# Side-chain swaps in a minibinder against a winged helix-turn-helix protein

The binder covers a mixed surface on a winged helix-turn-helix domain-containing protein from Halalkalirubrum salinum. Helices and strands supply hydrophobic side chains, while charged residues and exposed backbone offer polar partners. The starting design, a 63-residue minibinder, lays its second helix across this surface, with support from its first.

Target sequence: MASRPRSLADTGARDPDTATQQVFDALADTDSRLILGATETAMTAAEIAEACSIPLSTTYRKIDRLVETPLLEERTRFDADGDHCSEYVASVESLSIEFDTSGAAVELEMNGADSLAGLLGGPAAASAD

Starting binder sequence: SMSIEMLEAMIARLESMLKRVEEYQKENKDNEEIAELAEALIKALKSIIKDYKKMLKKMKKRQ

Predicted starting complex, target first:
């Protein structure tokens, strides 16, 4: 049975409308969309910067915003020397947005049939010449 | 890989969604929270559509 859509209120955000705003702000940003499209598997910030052709400092700034949303998950990986590094992976399969007369709700679908990466990875991924 | 037809269908769907959000914003312009949320979504949709239209133009030039 398919899992039901998850409300942004379920993410533990103090203000659901603020959490929804942050998601929409991230989706309005081309670099953030490229990052989400590239991170179908866990990647370090340096790997993301190279793959997306985004300066590393900008990449960190975008990642910091994205991990405040449920769109991107931070994971810790320990390397062979016992040092740790952060990896990032896109953590939603699709996004469903519904409006009604009482307000707006954004529903996240973690295991949907459609790939969110295809939508978000857009122009840069499709133009891999 | 995305085909021209798939990309055209995606753009049409996004433009339809944009129109619905713009109508929703007009209906709720007196509610500041809804108006700001709708505006953020409109900006997101416009940015996505712009990027996809650039990709479509590039793909059609390669034909």

All structures and effects described here come from computation, and none from experiment. Each mutant is compared with the parent, the best design up to that point. Swaps always refer to the binder, and target residues are identified as such.

## 1. V21I+Y52I

With V21I+Y52I, predicted binding suffers. In helix 1, I21 rests against target F99 as valine does. In helix 2, Y52 lies against target L119 and hydrogen-bonds to the backbone of target G118 and L119, whereas isoleucine has no hydroxyl and only grazes L119. The binder also moves on the target. The lost bonds may contribute, but the swaps are not tested separately, and neither is kept.

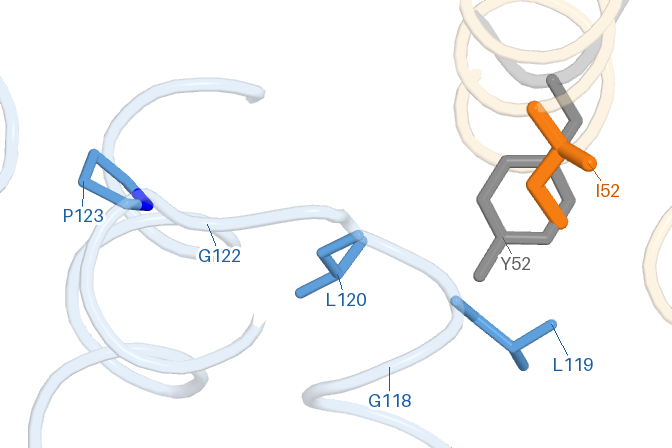
Y52I near target G118 and L119, with the old side chain in gray, the new one in orange and target residues in blue. Dashes in these pictures mark polar contacts in a single prediction; some don't hold up in repeat predictions, and the text doesn't count them.

## 2. L41F+M55K

Placed in the parent, L41F+M55K is predicted to be unfavorable to binding. L41 sits against target F24 and I97, and phenylalanine extends this contact to target F99. K55 gives up methionine's faint contact with target G122. The binder settles differently, perhaps to accommodate the larger ring, and the parent stands.

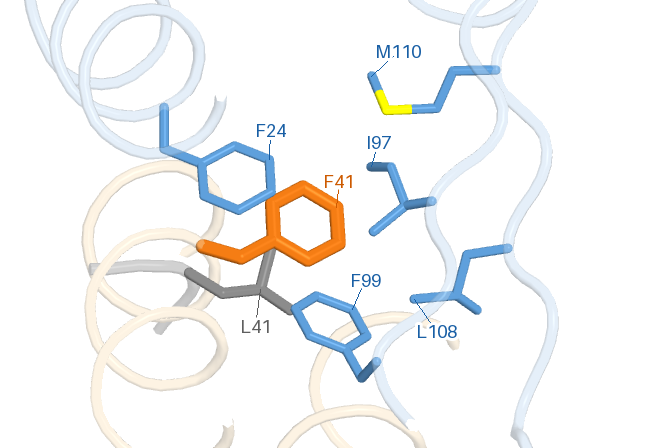
L41F beside target F24, I97 and F99.

## 3. L37Q+A44W

L37Q+A44W seems to hurt modelled binding severely. In the parent, L37 lies across target T20, Q21 and F24, and A44 fits against target L27 and A28. The mutant cannot be placed reliably on the target, so its contacts are unknown. Either a polar amide replacing leucine or a bulky indole replacing a methyl group could disrupt this face of helix 2. Both swaps are dropped.

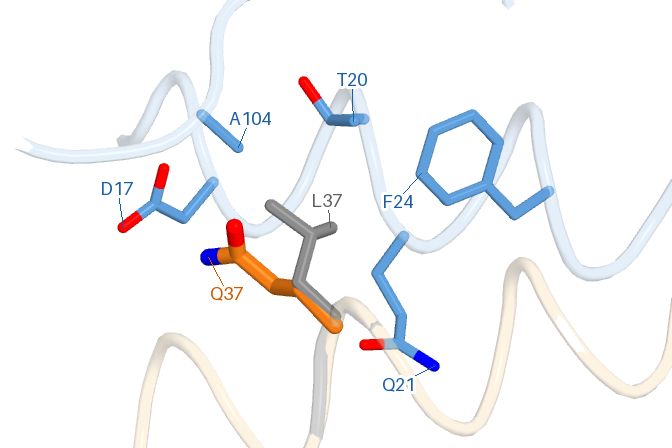
L37Q near target T20, Q21 and F24, with the mutant laid onto the parent's pose.

## 4. A44S

What A44S does to predicted binding is weaken it greatly. Again no dependable binding arrangement emerges, although serine adds only a hydroxyl. The spot against target L27 and A28 probably suits a small nonpolar group, since a hydroxyl buried there would shed water with no assured partner in return. Alanine stays.

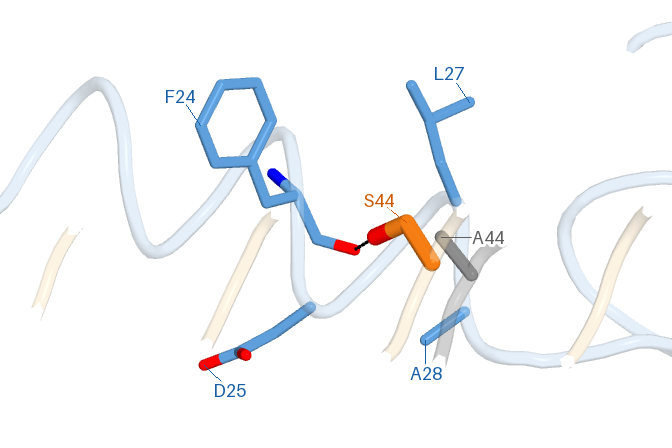
A44S beside target L27 and A28.

## 5. E36Q+L37A+L41M

In the case of E36Q+L37A+L41M, computed binding declines. Q36 turns glutamate's marginal contact with target Q21 into a hydrogen bond, and M41 retains target F24 and I97. A37, however, meets target D17 in place of leucine's T20, Q21 and F24. Binder A40 moves from target F24 to Q21, while binder A44 picks up F24. The new bond apparently fails to offset the other changes, and the mutant is set aside.

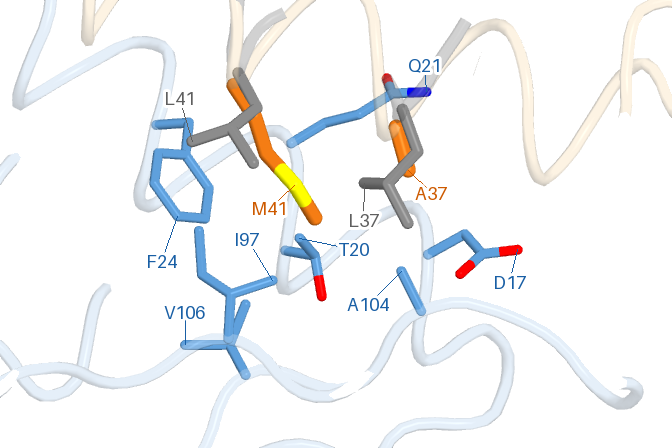
L41M and L37A among target D17, T20, Q21, F24 and I97.

## 6. L14I+D51E

L14I+D51E appears highly unfavorable to predicted binding in this parent. L14 only brushes target L119, but D51 hydrogen-bonds to target T30 and forms a salt bridge with target R33. The mutant has no trustworthy modelled position. Glutamate keeps the charge but may be too long for this geometry, though an effect of isoleucine on helix 1 cannot be excluded. Neither swap is retained.

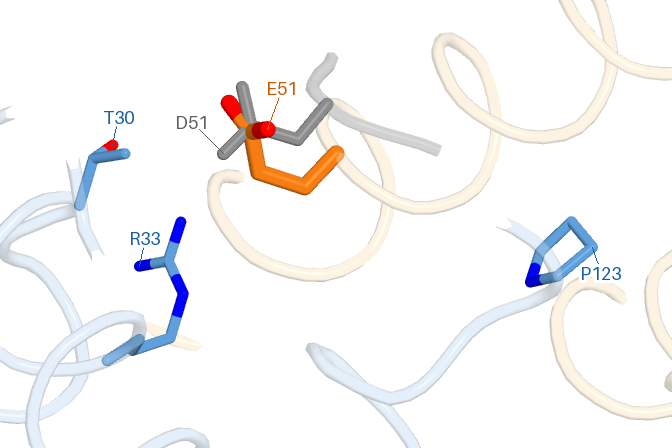
D51E beside target T30 and R33.

## 7. A40N

A40N seems to do major harm to computed binding. Both alanine and asparagine touch target F24, so the contacts do not explain the loss. A larger polar group may fit poorly against the ring, and asparagine is also a weaker helix former. The parent keeps A40.

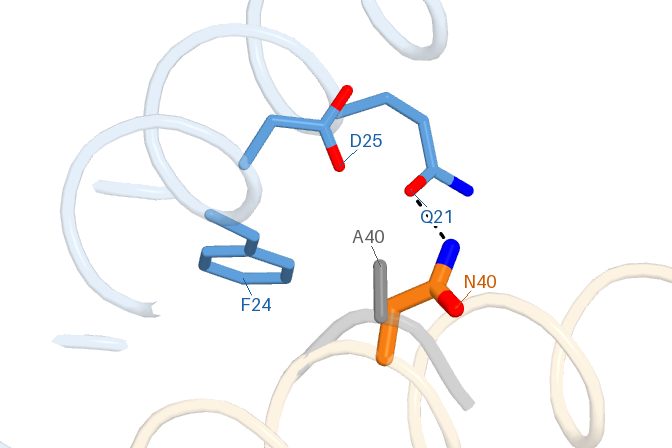
A40N next to target F24.

## 8. Y24L

The predicted effect of Y24L is to strengthen binding. In helix 1, tyrosine leans on target F99 and hydrogen-bonds to the backbone of target D100. Leucine preserves the hydrophobic contact and forfeits the bond. The smaller side chain may let the binder seat better, since binder L37 and L41 also reach target F99 in the resulting complex. This mutant becomes the parent.

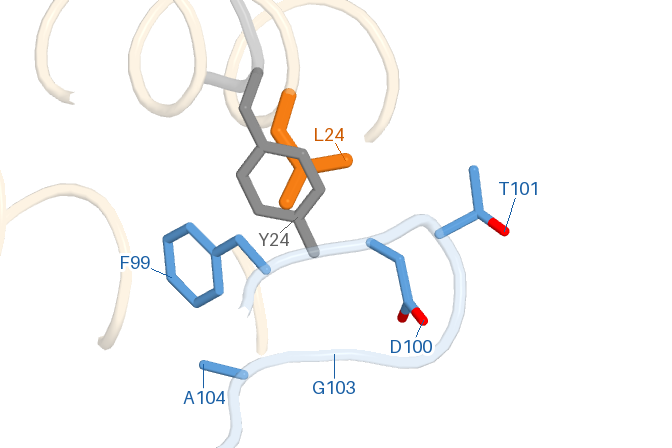
Y24L beside target F99 and D100.

## 9. L37V

With L37V, predicted binding suffers badly. L37 now spans target D17, T20, Q21 and F99, and valine reaches all but Q21. That modest difference does not fully explain so large a loss. Branching next to the backbone may suit both the helix and the site less well. Leucine is retained.

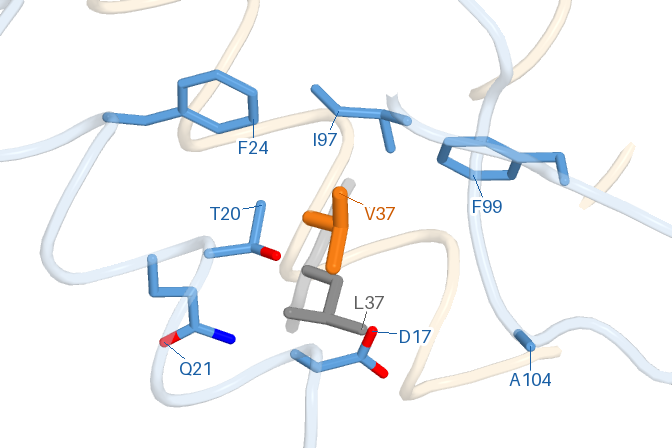
L37V among target D17, T20, Q21 and F99.

## 10. L37F

Introduced into the parent, L37F is expected to be strongly unfavorable to binding. The ring keeps target T20 and F99 and adds target V106, but leaves target D17 and Q21. The binder repositions, bringing its K43 against target A28. Together with the valine result, this suggests that shape matters at position 37 beyond hydrophobicity alone. The swap is discarded.

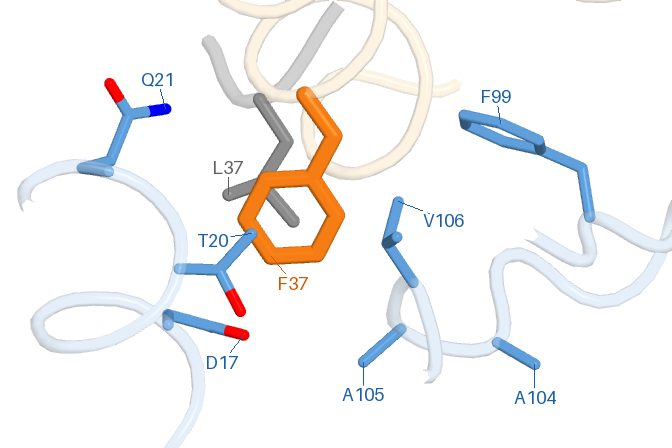
L37F near target T20, F99 and V106.

## 11. S47A

S47A seems to hurt modelled binding. S47 hydrogen-bonds to the backbone of target A28 and engages target R33 through both side-chain and backbone hydrogen bonds. Alanine still touches A28, but the bonds disappear and the binder shifts. The hydroxyl probably helps fix helix 2 in place, and it stays in the parent.

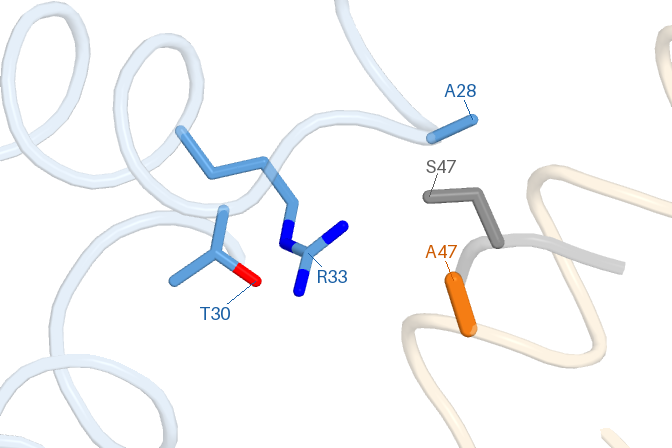
S47A beside target A28 and R33.

## 12. A38Y+L41G

What A38Y+L41G does to predicted binding is strengthen it. A38 touches only target F99, whereas tyrosine also covers target G103 and hydrogen-bonds to the backbone of target D100. G41 loses leucine's contact with target I97 and merely skims target F24 and F99.

The binder moves, and its M17, I34 and A44 gain contacts with target F99, S102 and F24, respectively. Removing bulk at 41 may make room for the ring one helical turn away, but neither swap is tested alone. Both are carried forward.

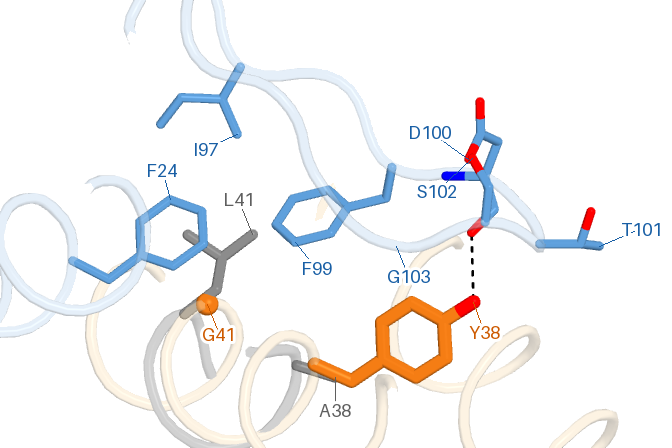
A38Y and L41G near target F24, F99, D100 and G103.

## 13. E36L+A44L+Y52R

As for E36L+A44L+Y52R, computed binding falls sharply. L36, like glutamate, hardly meets target Q21. L44 faces the same target F24, L27 and A28 as alanine, and R52 trades tyrosine's hydrogen bond to the backbone of target L119 for a glancing contact with target L120. Binder L37 gains target Q21, while binder L45 loses target F99. Crowding at 44 would fit the earlier results there, although this mutant does not isolate it. The parent is unchanged.

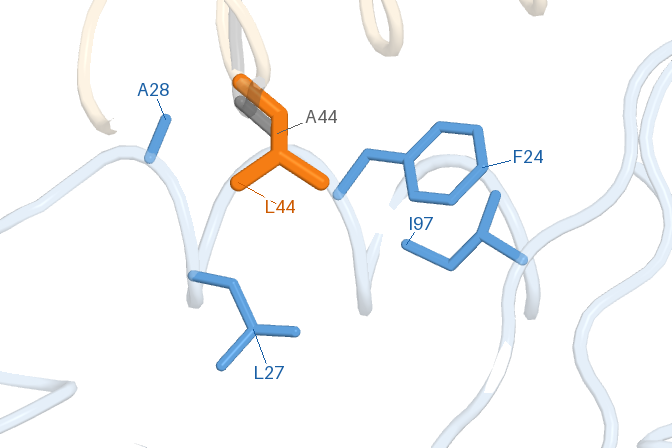
A44L against target F24, L27 and A28.

## 14. I34P+E36S+Y52L

In the parent, I34P+E36S+Y52L appears largely inconsequential for predicted binding. P34 loosens isoleucine's hold on target S102 and G103, and S36 remains marginal to target Q21. L52 loses the bond to target L119 and just grazes target G118. Meanwhile, binder L37 gains target Q21 and binder Y38 bonds to the backbone of target T101. These gains may balance the losses, and they show that a design can do without Y52. The swaps are not adopted.

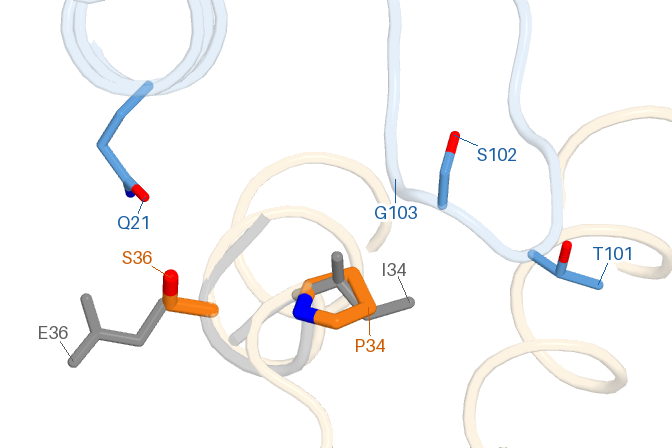
I34P and E36S near target Q21, S102 and G103.

## 15. E36F+L37K+Y38R

E36F+L37K+Y38R seems to impair computed binding. F36 stays at the fringe of target Q21. K37 replaces leucine's close fit against target D17 and T20 with a salt bridge to D17. R38 reproduces tyrosine's contacts with target F99 and G103 and its bond to the target D100 backbone. Binder L24 and I34 lose target T101 and G103, respectively. The salt bridge may be poor compensation for lost nonpolar contact, and the mutant is rejected.

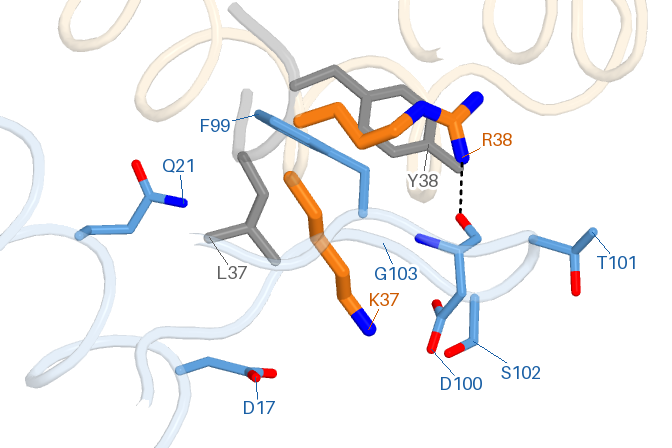
Y38R and L37K near target D17, F99, D100 and G103.

## 16. E36A+K50R

What E36A+K50R does to predicted binding is leave it essentially as is. Alanine, like glutamate, has little contact with target Q21. K50 has no lasting target partner, and arginine brings its positive charge near target R33 without an evident net penalty. Both positions appear peripheral, and the parent stands.

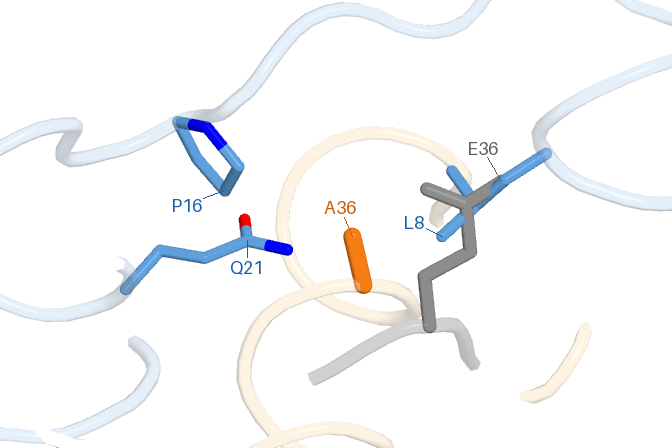
E36A near target Q21.

## 17. M2I+K43V+M55V

With M2I+K43V+M55V, modelled binding is about the same. At the binder's N-terminus, I2 lies against target A126, where methionine brushes target A124. V55 rests on target P123, where methionine grazes target G122. Position 43 remains barely in reach of target A28. Firmer contacts at these edges seem to add little, and none of the swaps is kept.

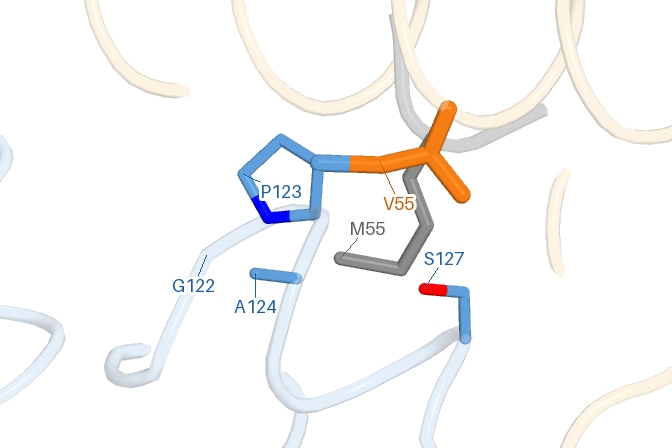
M55V beside target G122 and P123.

## 18. K19R+I34L

Added to the parent, K19R+I34L is predicted to make little difference to binding. Neither residue at 19 engages the target consistently. L34 only skims target T101, S102 and G103, whereas isoleucine sits against the latter two. Binder L37 gains target F24, G103 and A104, which may compensate. The parent is retained.

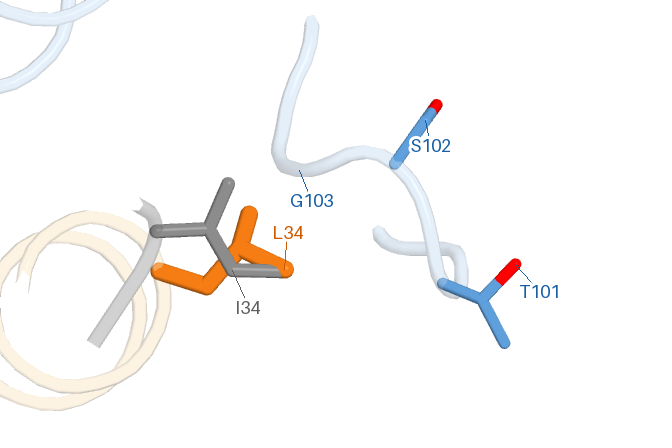
I34L beside target T101, S102 and G103.

## 19. V21A+E33R+I34L

V21A+E33R+I34L seems to help predicted binding. A21 keeps valine's contact with target F99, L34 again sits loosely by the target's T101–G103 loop, and binder M17 loses target F99. Binder E33 has no steady partner in the parent, and in the starting design it lies near the like charge of target D17. The new arginine lies along D17, forms a salt bridge with it and hydrogen-bonds to the backbone of target S102.

Charge reversal is a plausible source of the gain, especially as I34L appears in the neutral mutant 18, but it is not separated from V21A. All three swaps are kept.

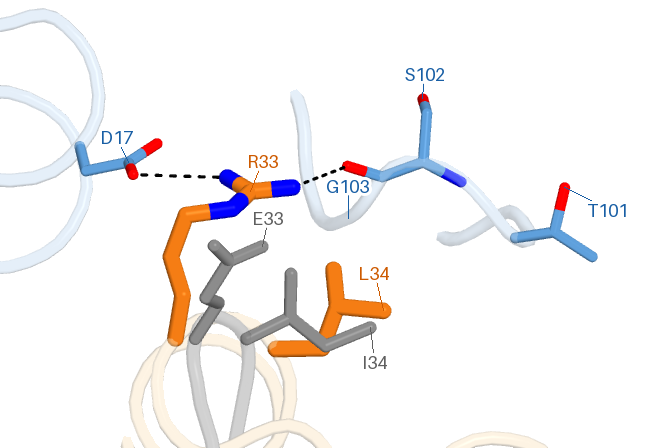
I34L and E33R near target D17, S102 and G103.

## The resulting design

Mutant 19 is the best design overall and carries V21A+Y24L+E33R+I34L+A38Y+L41G. Its predicted binding is far better than that of the starting design, and its interface is modelled with confidence.

Final binder sequence: SMSIEMLEAMIARLESMLKRAEELQKENKDNERLAELYEAGIKALKSIIKDYKKMLKKMKKRQ

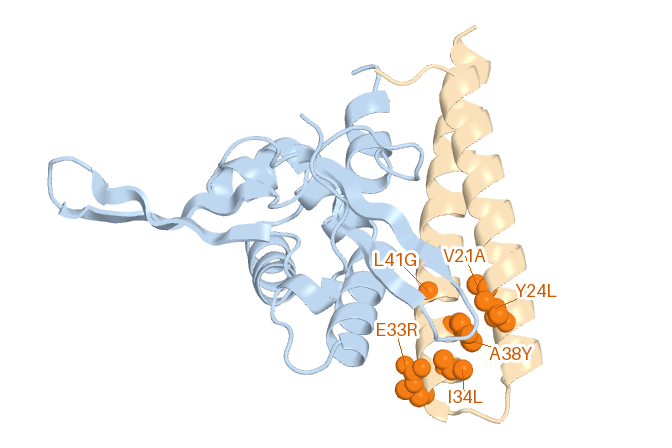
The final complex, with the target in pale blue, the binder in pale orange and side chains that differ from the start as orange spheres.

## What the target wants from a binder

The predictions favor a close-fitting helix 2, with alanine at binder positions 40 and 44 against target F24, L27 and A28, and leucine at 37 against target D17 and T20. Around target F99, they favor leucine over tyrosine at 24, and tyrosine at 38 paired with glycine at 41. Binder A21 and L45 complete that patch, and binder M17 meets target I97.

Polar contacts flank this core. On one side, the predictions favor binder S47 and D51, which bond to target A28, T30 and R33. On the other, they favor arginine at binder position 33 facing target D17, although its evidence comes from combined swaps. Positions 19, 34, 36, 43, 50 and 55 appear more tolerant, and the results at 52 depend on context.

The clearest changes to avoid are polar side chains at 40 or 44, valine or phenylalanine at 37, and loss of the hydroxyl at 47. Extra bulk at 41 or 44 and a longer acid at 51 also look unfavorable, with less certainty because each is tested only alongside other swaps.